# Mutating a minibinder against a Thermococcaceae helix-turn-helix protein

The surface covered by this binder lay on a helix-turn-helix type 11 domain-containing protein from Thermococcaceae. It comprised a hydrophobic patch formed by helices near the C-terminus and, beside it, the end of an N-terminal helix running into a proline-containing loop. Charged side chains, many of them lysines and arginines, bordered the site.

Target sequence: MLVLLHSESASVHECLKTISELSKMKLPPQGKITTSKIKISTGAFLSISLALTIDLAHQYRPGIAAEYSVSGSKEKAIEELQEKLNSHITPDIEIVDFQLETYTTPVTRRTYAIGVIVFNKPRKVHSEDYMLQNRRKVLAKVLELLNYNPKALNISELARMFGVSRDTIYNDIQQIIKNVEV

The binder was a 71-residue miniprotein with three helices.

Starting binder sequence: NDDDDGDVDWEEVLEKLDKFLENDIDEFSEDGYEYLFFILLTLARPSRRIRRRLRRIFRRYRRRIRRRRRQ

In silico complex, binder last:
Amino acid sequence: MLVLLHSESASVHECLKTISELSKMKLPPQGKITTSKIKISTGAFLSISLALTIDLAHQYRPGIAAEYSVSGSKEKAIEELQEKLNSHITPDIEIVDFQLETYTTPVTRRTYAIGVIVFNKPRKVHSEDYMLQNRRKVLAKVLELLNYNPKALNISELARMFGVSRDTIYNDIQQIIKNVEV
Amino acid sequence: NDDDDGDVDWEEVLEKLDKFLENDIDEFSEDGYEYLFFILLTLARPSRRIRRRLRRIFRRYRRRIRRRRRQ
């Protein structure tokens, strides 16, 4: 699965906020980031681009952390950024990639330090029976919201997201619909 | 043409989702809600306008869960 994120803004705060929002909406809830490319471009506009490949067959939670700091000195900006980035580091995460950029404003001489970390967090291992029940519960609610019309759903993408065969997803959907038609 | 997937009434979906989150927010785990929103935002192929509204609902949900965890 390929995931592309991009944000560009004259406001550093808004640029990072957009990246955080996009990550929550575009990253799958399960999968492992296997490759990463991060590009941070500074100047009149801050531009952040990410290209990620995600293997959905893994029991990981992919994540992005983006932070910034502002100081009168580059050294202090980097030190403060490091503290902010380290607040996202727990013993169980696996860092895939990171990038750092700095920018000093031409008139006011303020240094921005911007950092982006791409990581995977291991998910709790569950029994096959638990995974089956959780999958069916989520699919049942989705189908209920869609008025039990499965045409809106991509079976191949669901199979990839849940790490099961297309036939498994099809059977889940048919079972859910059958249970409602009483 | 706001929605060309044919059979999905997204206004009804959004209304049902709002009611579900108001009345039954504890029915799913946090992970379950993340699967639900990802499926709706990505796999059900809503229009850009509907995706914006779904993102607003999801952001509201996350604020409520964060608030409850502080208590």

All structures and effects on binding described here were computed from modelled complexes, and none was measured. Each mutant was made from the best design so far and compared with it, and all mutations were in the binder.

Mutant 1. L36F enlarged a leucine in the binder's second helix that rested against target Lys141 and Val142. Predicted binding was essentially unchanged, and Leu36 was kept. The phenylalanine held both contacts and reached target Leu145, while binder Tyr35 lost contact with target Val138 and binder Phe28 gained it. The extra bulk seemed to redistribute the packing without improving it.

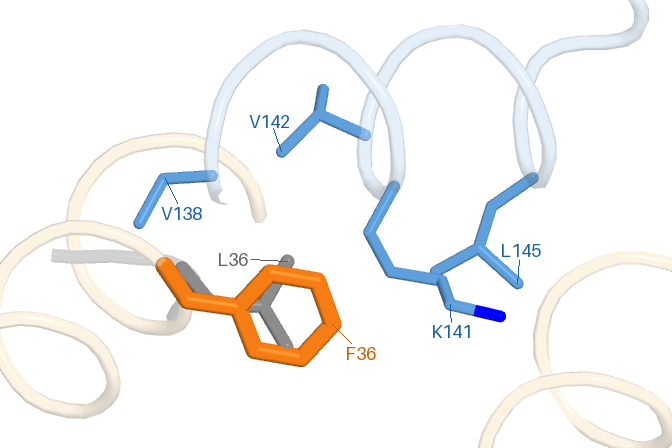
L36F is shown near target Val138, Lys141, Val142 and Leu145, with the old side chain in gray, the new one in orange and target residues in blue. Dashes in these pictures mark polar contacts in a single prediction; only those that persist from model to model count as bonds in the text.

Mutant 2. W10Q replaced a first-helix tryptophan that only grazed target Leu146. The predicted effect was negative, so Trp10 stayed. The glutamine made no consistent contact with the target. So small a change at the interface hardly explained the result, although the large ring may have supported the binder's own fold.

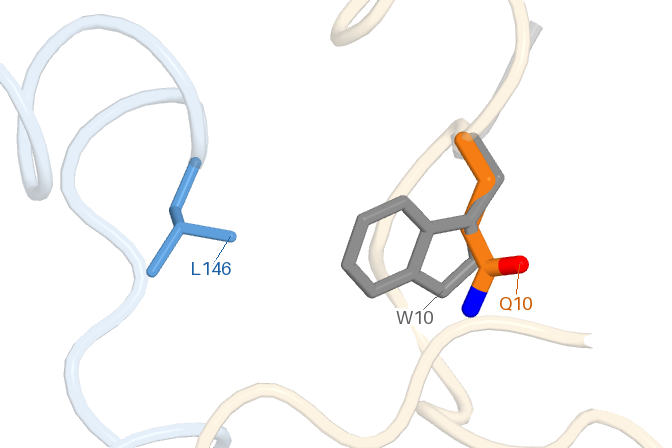
W10Q is shown beside target Leu146.

Mutant 3. E27S and D31W removed two acidic side chains. Binder Glu27, ending the first helix, lay against target Lys137 and hydrogen-bonded to it through the backbone, while Asp31 in the second helix formed salt bridges with target Arg61 and Arg123. The pair was predicted to be tolerated, but offered no advantage and was not kept. Ser27 preserved the backbone bond, and Trp31 exchanged the salt bridges for contact with target Met131. Gains and losses may have balanced.

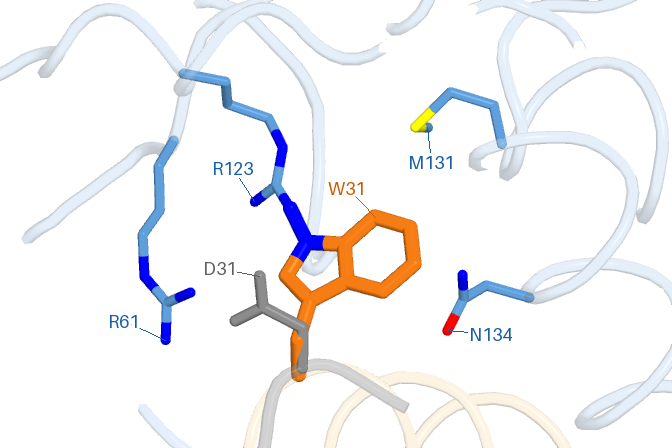
D31W is shown with target Arg61, Arg123, Met131 and Asn134.

Mutant 4. Y35S and I39K altered successive turns of the second helix. Binder Tyr35 contacted target Pro29, Gln30, Val138, Met161 and Phe162, and binder Ile39 sat against target Val142, Leu158, Met161 and Phe162. Predicted affinity was far lower, and both mutations were dropped. The binder could no longer be placed reliably on the target. Removing a ring and pushing a charge into a hydrophobic patch could each have been costly, but their effects were not separated.

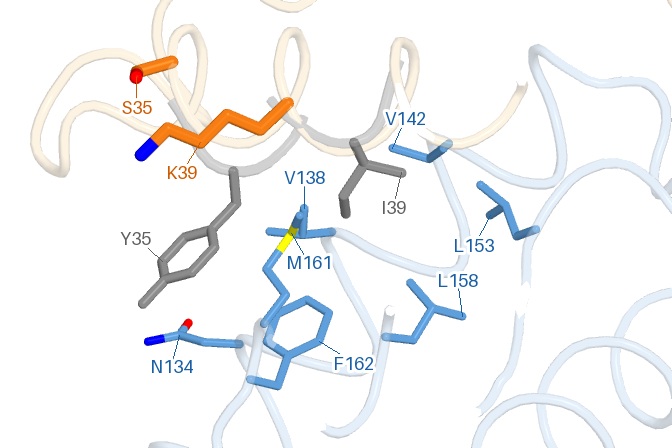
Y35S and I39K are shown among target residues including Val138, Val142, Leu158, Met161 and Phe162.

Mutant 5. F38Y and T42N also fell in the second helix, where Phe38 touched target Met1, Leu27, Pro28, Pro29 and Met161, and Thr42 only just reached target Met25. Predicted binding was improved, and this became the best design so far. Tyr38 retained the ring's contacts except Met1, and Asn42 hydrogen-bonded to the backbone of target Met25. Adding a polar bond while preserving aromatic packing plausibly helped, though neither mutation was tested alone.

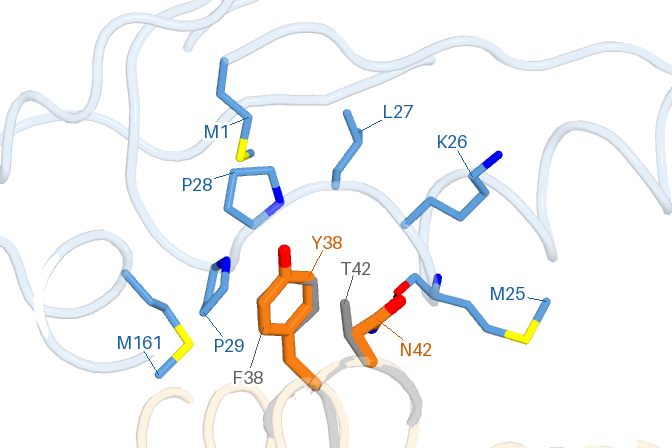
F38Y and T42N are shown with target Met1, Met161 and the stretch from Met25 to Pro29.

Mutant 6. V13I enlarged a first-helix valine lying against target Leu145, and L40G removed a second-helix side chain that brushed the same residue. The combination was predicted to be severely damaging and was discarded. No dependable model of the complex emerged. Glycine tends to destabilize helices and could have left a cavity within the binder, making it the likelier cause, but the isoleucine could not be cleared.

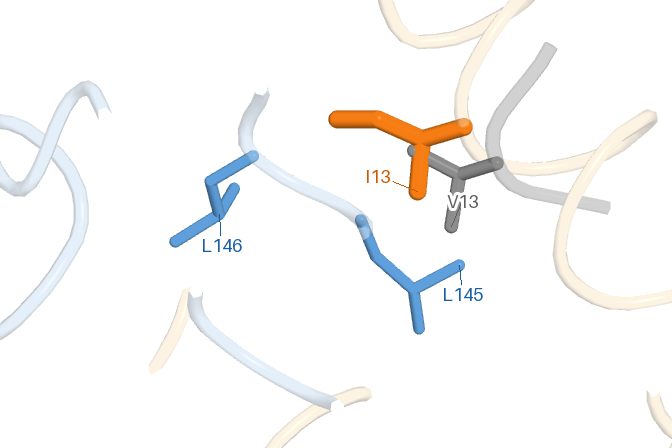
V13I is shown next to target Leu145 and Leu146.

Mutant 7. L41M exchanged a second-helix leucine touching target Met25 for a longer, unbranched side chain. The mutant was superior by the score, so Met41 was carried forward with Tyr38 and Asn42. The methionine still touched target Met25. Elsewhere, binder Arg45 gained a salt bridge with target Glu157, and binder Val8 lost contact with target Leu146. The more flexible side chain may have let the helix settle into a better position.

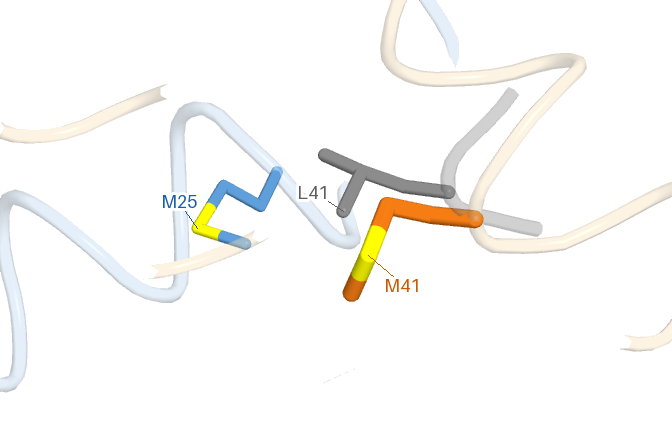
L41M is shown beside target Met25.

Mutant 8. M41R placed a positive charge at that same contact with target Met25. Predicted affinity was lower, and Met41 remained. The arginine still lay against Met25, and a backbone hydrogen bond formed between binder Leu43 and target Asn154, but the bridge from binder Arg45 to target Glu157 disappeared. An uncharged residue probably suited this spot better, given its nonpolar partner and the neighbouring target Lys26.

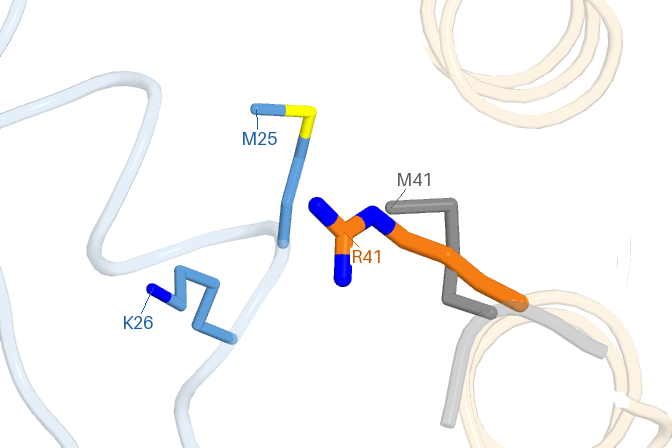
M41R is shown with target Met25 and Lys26.

Mutant 9. I39S put a small polar residue in place of the second-helix isoleucine nestled among target Val142, Leu158, Met161 and Phe162. Predicted binding was greatly reduced, so Ile39 was retained. Of those partners, the serine reached only Val142, and binder Arg45 lost its salt bridge. This single mutation suggested that the patch needed hydrophobic bulk, which also fitted the result for the earlier mutant carrying lysine here.

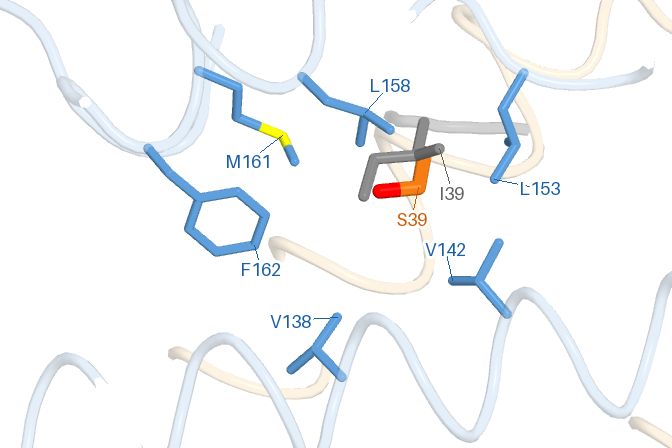
I39S is shown among target Val138, Val142, Leu153, Leu158, Met161 and Phe162.

Mutant 10. V13K changed the first-helix valine touching target Leu145 and Leu146, while F58Y changed a third-helix ring in marginal contact with target Lys24. The predicted effect was strongly negative, and neither was adopted. Tyr58 rested on target Lys24 and Met25, but Lys13 kept only Leu145, and binder Glu12 and Lys16 lost hydrogen bonds to target Asn147 and Glu144, respectively. A charge beside the leucines may have disturbed the first helix, although the tyrosine could also have contributed.

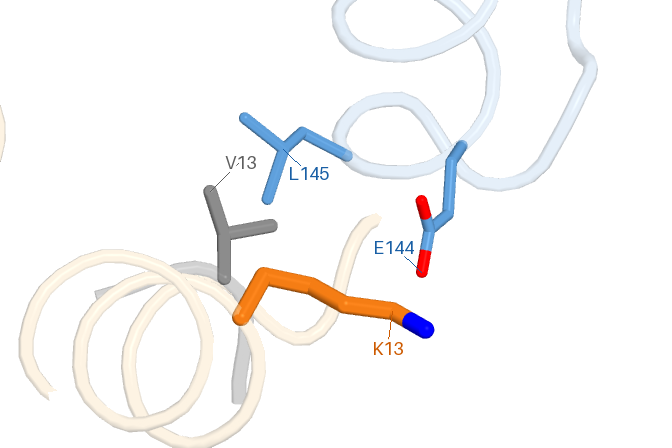
V13K is shown near target Glu144 and Leu145, with the old binder superimposed on the new pose.

Mutant 11. L17I altered a first-helix contact with target Leu145, and F28Y added a hydroxyl to a loop residue lying against target Lys137, Val138 and Lys141. This mutant was far inferior by the score and was set aside. Ile17 still touched Leu145, whereas Tyr28 lost Val138. Binder Leu43 and Arg45 also parted from target Met161 and Glu157, respectively. These modest shifts did not fully explain so large a drop or reveal which mutation caused it.

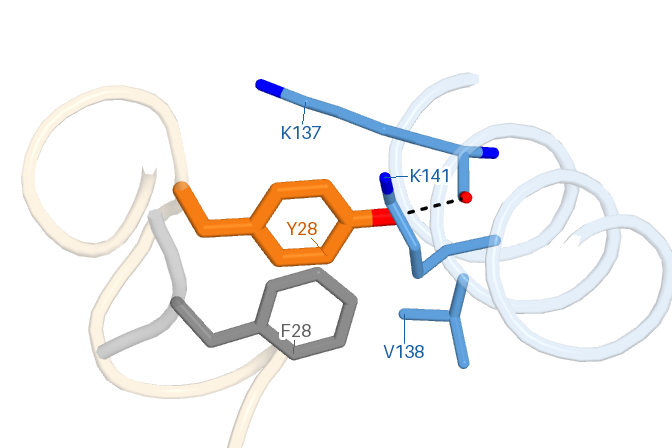
F28Y is shown with target Lys137, Val138 and Lys141.

Mutant 12. E34W replaced a second-helix glutamate that formed a salt bridge with target Arg61. Predicted affinity was higher, and Trp34 joined the best design so far. The tryptophan spread across target Lys24, Leu27, Pro28, Pro29 and Pro62 and hydrogen-bonded to the Leu27 backbone. The binder's third helix also gained contacts with target Thr18 and Glu21. Aromatic rings stack well on prolines, and this broad contact probably outweighed the lost charge pairing.

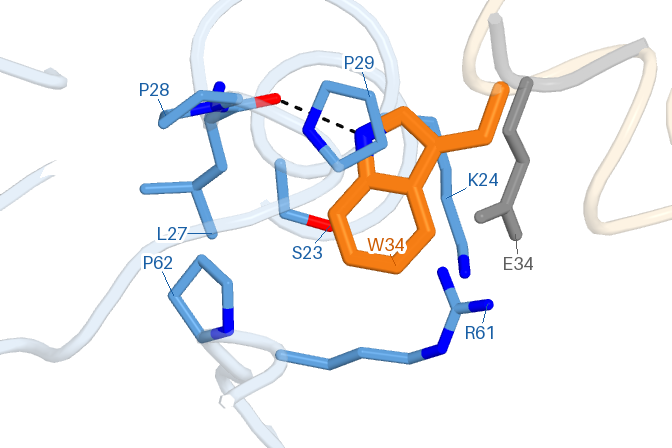
E34W is shown amid target Ser23, Lys24, Leu27, Pro28, Pro29, Arg61 and Pro62.

Mutant 13. Y35R changed the second-helix tyrosine that touched target Pro29, Gln30, Val138, Met161 and Phe162 and now hydrogen-bonded to both Gln30 and Arg123. Predicted binding was reduced, and Tyr35 stayed. The arginine preserved most of the packing but lost those hydrogen bonds and brought its positive charge close to target Arg123. Together with the earlier serine-containing mutant, this suggested a preference for an uncharged ring with a polar tip.

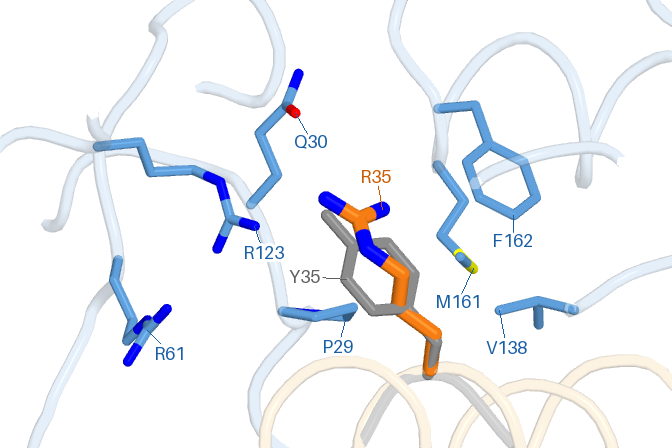
Y35R is shown with target Pro29, Gln30, Arg61, Arg123, Val138, Met161 and Phe162.

Mutant 14. D31E lengthened the second-helix aspartate paired with target Arg61. The predicted effect was roughly neutral, and Asp31 was kept. The glutamate made only glancing contact with Arg61, and binder Trp34 lost its packing against target Leu27. As with the earlier tryptophan at position 31, giving up the salt bridge appeared to cost little.

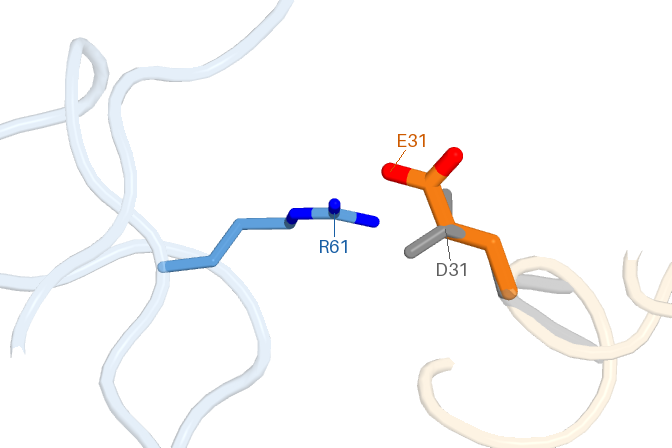
D31E is shown beside target Arg61.

Mutant 15. F20D substituted an acid for the first-helix phenylalanine lying along target Lys141. The mutation was predicted to be highly damaging and was rejected. Asp20 and binder Glu27 both formed salt bridges with that lysine, but binder Val13, Trp34 and Phe58 lost contacts with target Leu146, Pro62 and Glu21, respectively. Lysine has a long hydrocarbon stem, and covering it with a ring was apparently worth more than pairing its charge.

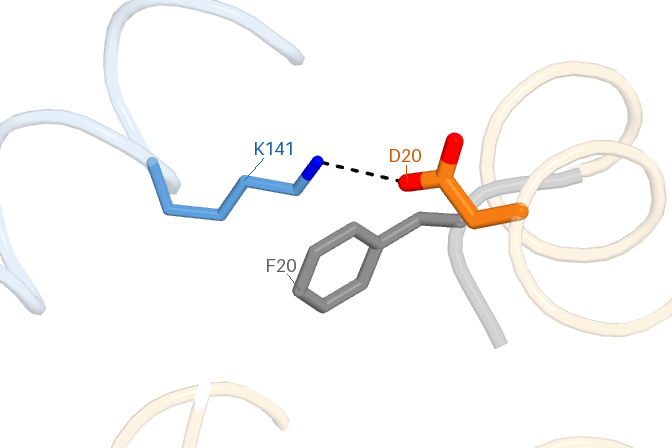
F20D is shown next to target Lys141.

Mutant 16. R45K altered the arginine in the loop after the second helix, which formed a salt bridge with target Glu157. The mutant was inferior by the score, so Arg45 remained. The lysine kept the bridge, but binder Trp34 lost packing against target Leu27 and Pro62, as did binder Tyr35 against target Gln30. Charge alone did not explain this, and arginine's broader, flat head may have held the binder in a better orientation.

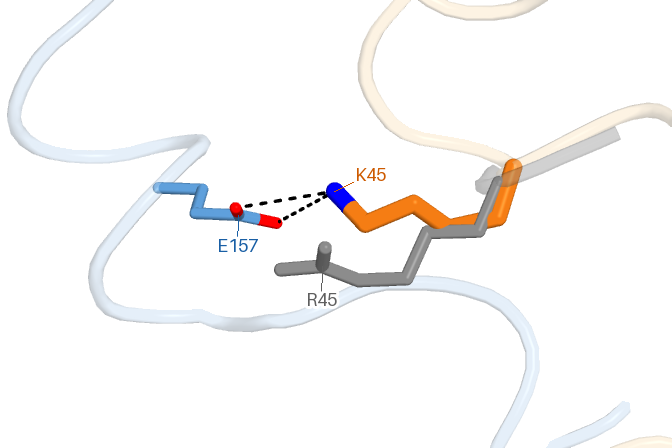
R45K is shown with target Glu157.

Mutant 17. K16Y replaced a first-helix lysine that lay against target Leu145 and hydrogen-bonded to Asn147 and the backbones of Glu144 and Leu145. Alongside it, Y38W enlarged the second-helix ring covering target Lys26 through Pro29 and Met161. Predicted affinity was much lower, and neither mutation was kept. Tyr16 still touched Leu145 but bonded instead to target Lys141 and Glu144. Trp38 gained hydrogen bonds to the backbones of target Lys26 and Leu27, while binder Trp34 lost packing against target Lys24 and Pro62. Crowding between the tryptophans, loss of the lysine's bonds, or both could have been responsible.

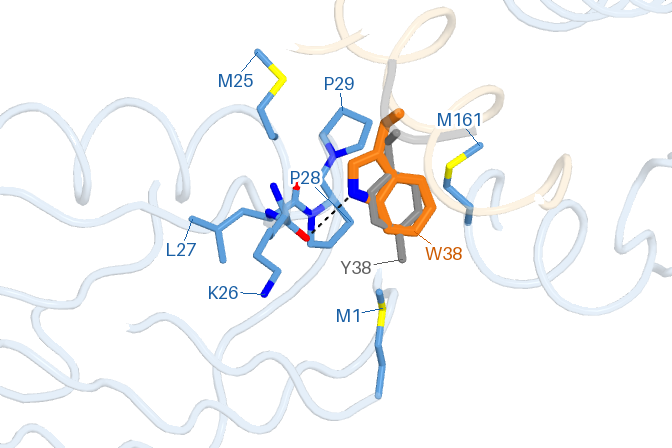
Y38W is shown with target Met1, Met161 and residues Met25 through Pro29.

The best design overall was mutant 12, which carried E34W, F38Y, L41M and T42N, all in the second helix. Its predicted binding was greatly improved over the start, and its interface was modelled with confidence.

Final binder sequence: NDDDDGDVDWEEVLEKLDKFLENDIDEFSEDGYWYLFYILMNLARPSRRIRRRLRRIFRRYRRRIRRRRRQ

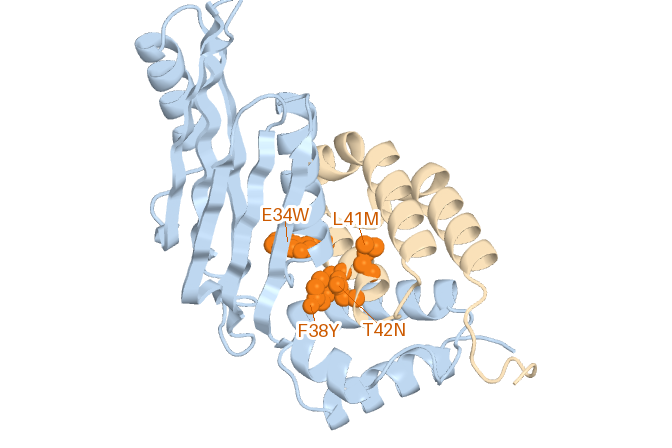
The whole final complex is shown with the target in pale blue, the binder in pale orange and the side chains that differ from the start as orange spheres.

Taken together, the predictions favored a binder whose second helix carried the interface. They preferred hydrophobic bulk at position 39 against target Val142, Leu158, Met161 and Phe162, with tyrosine beside it at 35 and tryptophan at 34 over the target's prolines. Methionine suited binder position 41, Tyr38 and Asn42 were favored as a pair, and arginine was preferred to lysine at 45. In the binder's first helix, the aromatic residues at 10 and 20 outperformed their polar replacements, while positions 27, 31 and 36 tolerated the changes tried.

The predictions argued against a small polar residue at binder position 39, arginine at 35 or 41, and trading the ring at 20 for a salt bridge. Binder Val13, Lys16, Leu17, Phe28, Leu40 and Phe58 seemed safest left alone, and Tyr38 safest not enlarged, though that evidence came only from paired mutations. Above all, the models favored well-fitted nonpolar coverage of this surface, supported by hydrogen bonds to the target's exposed backbone.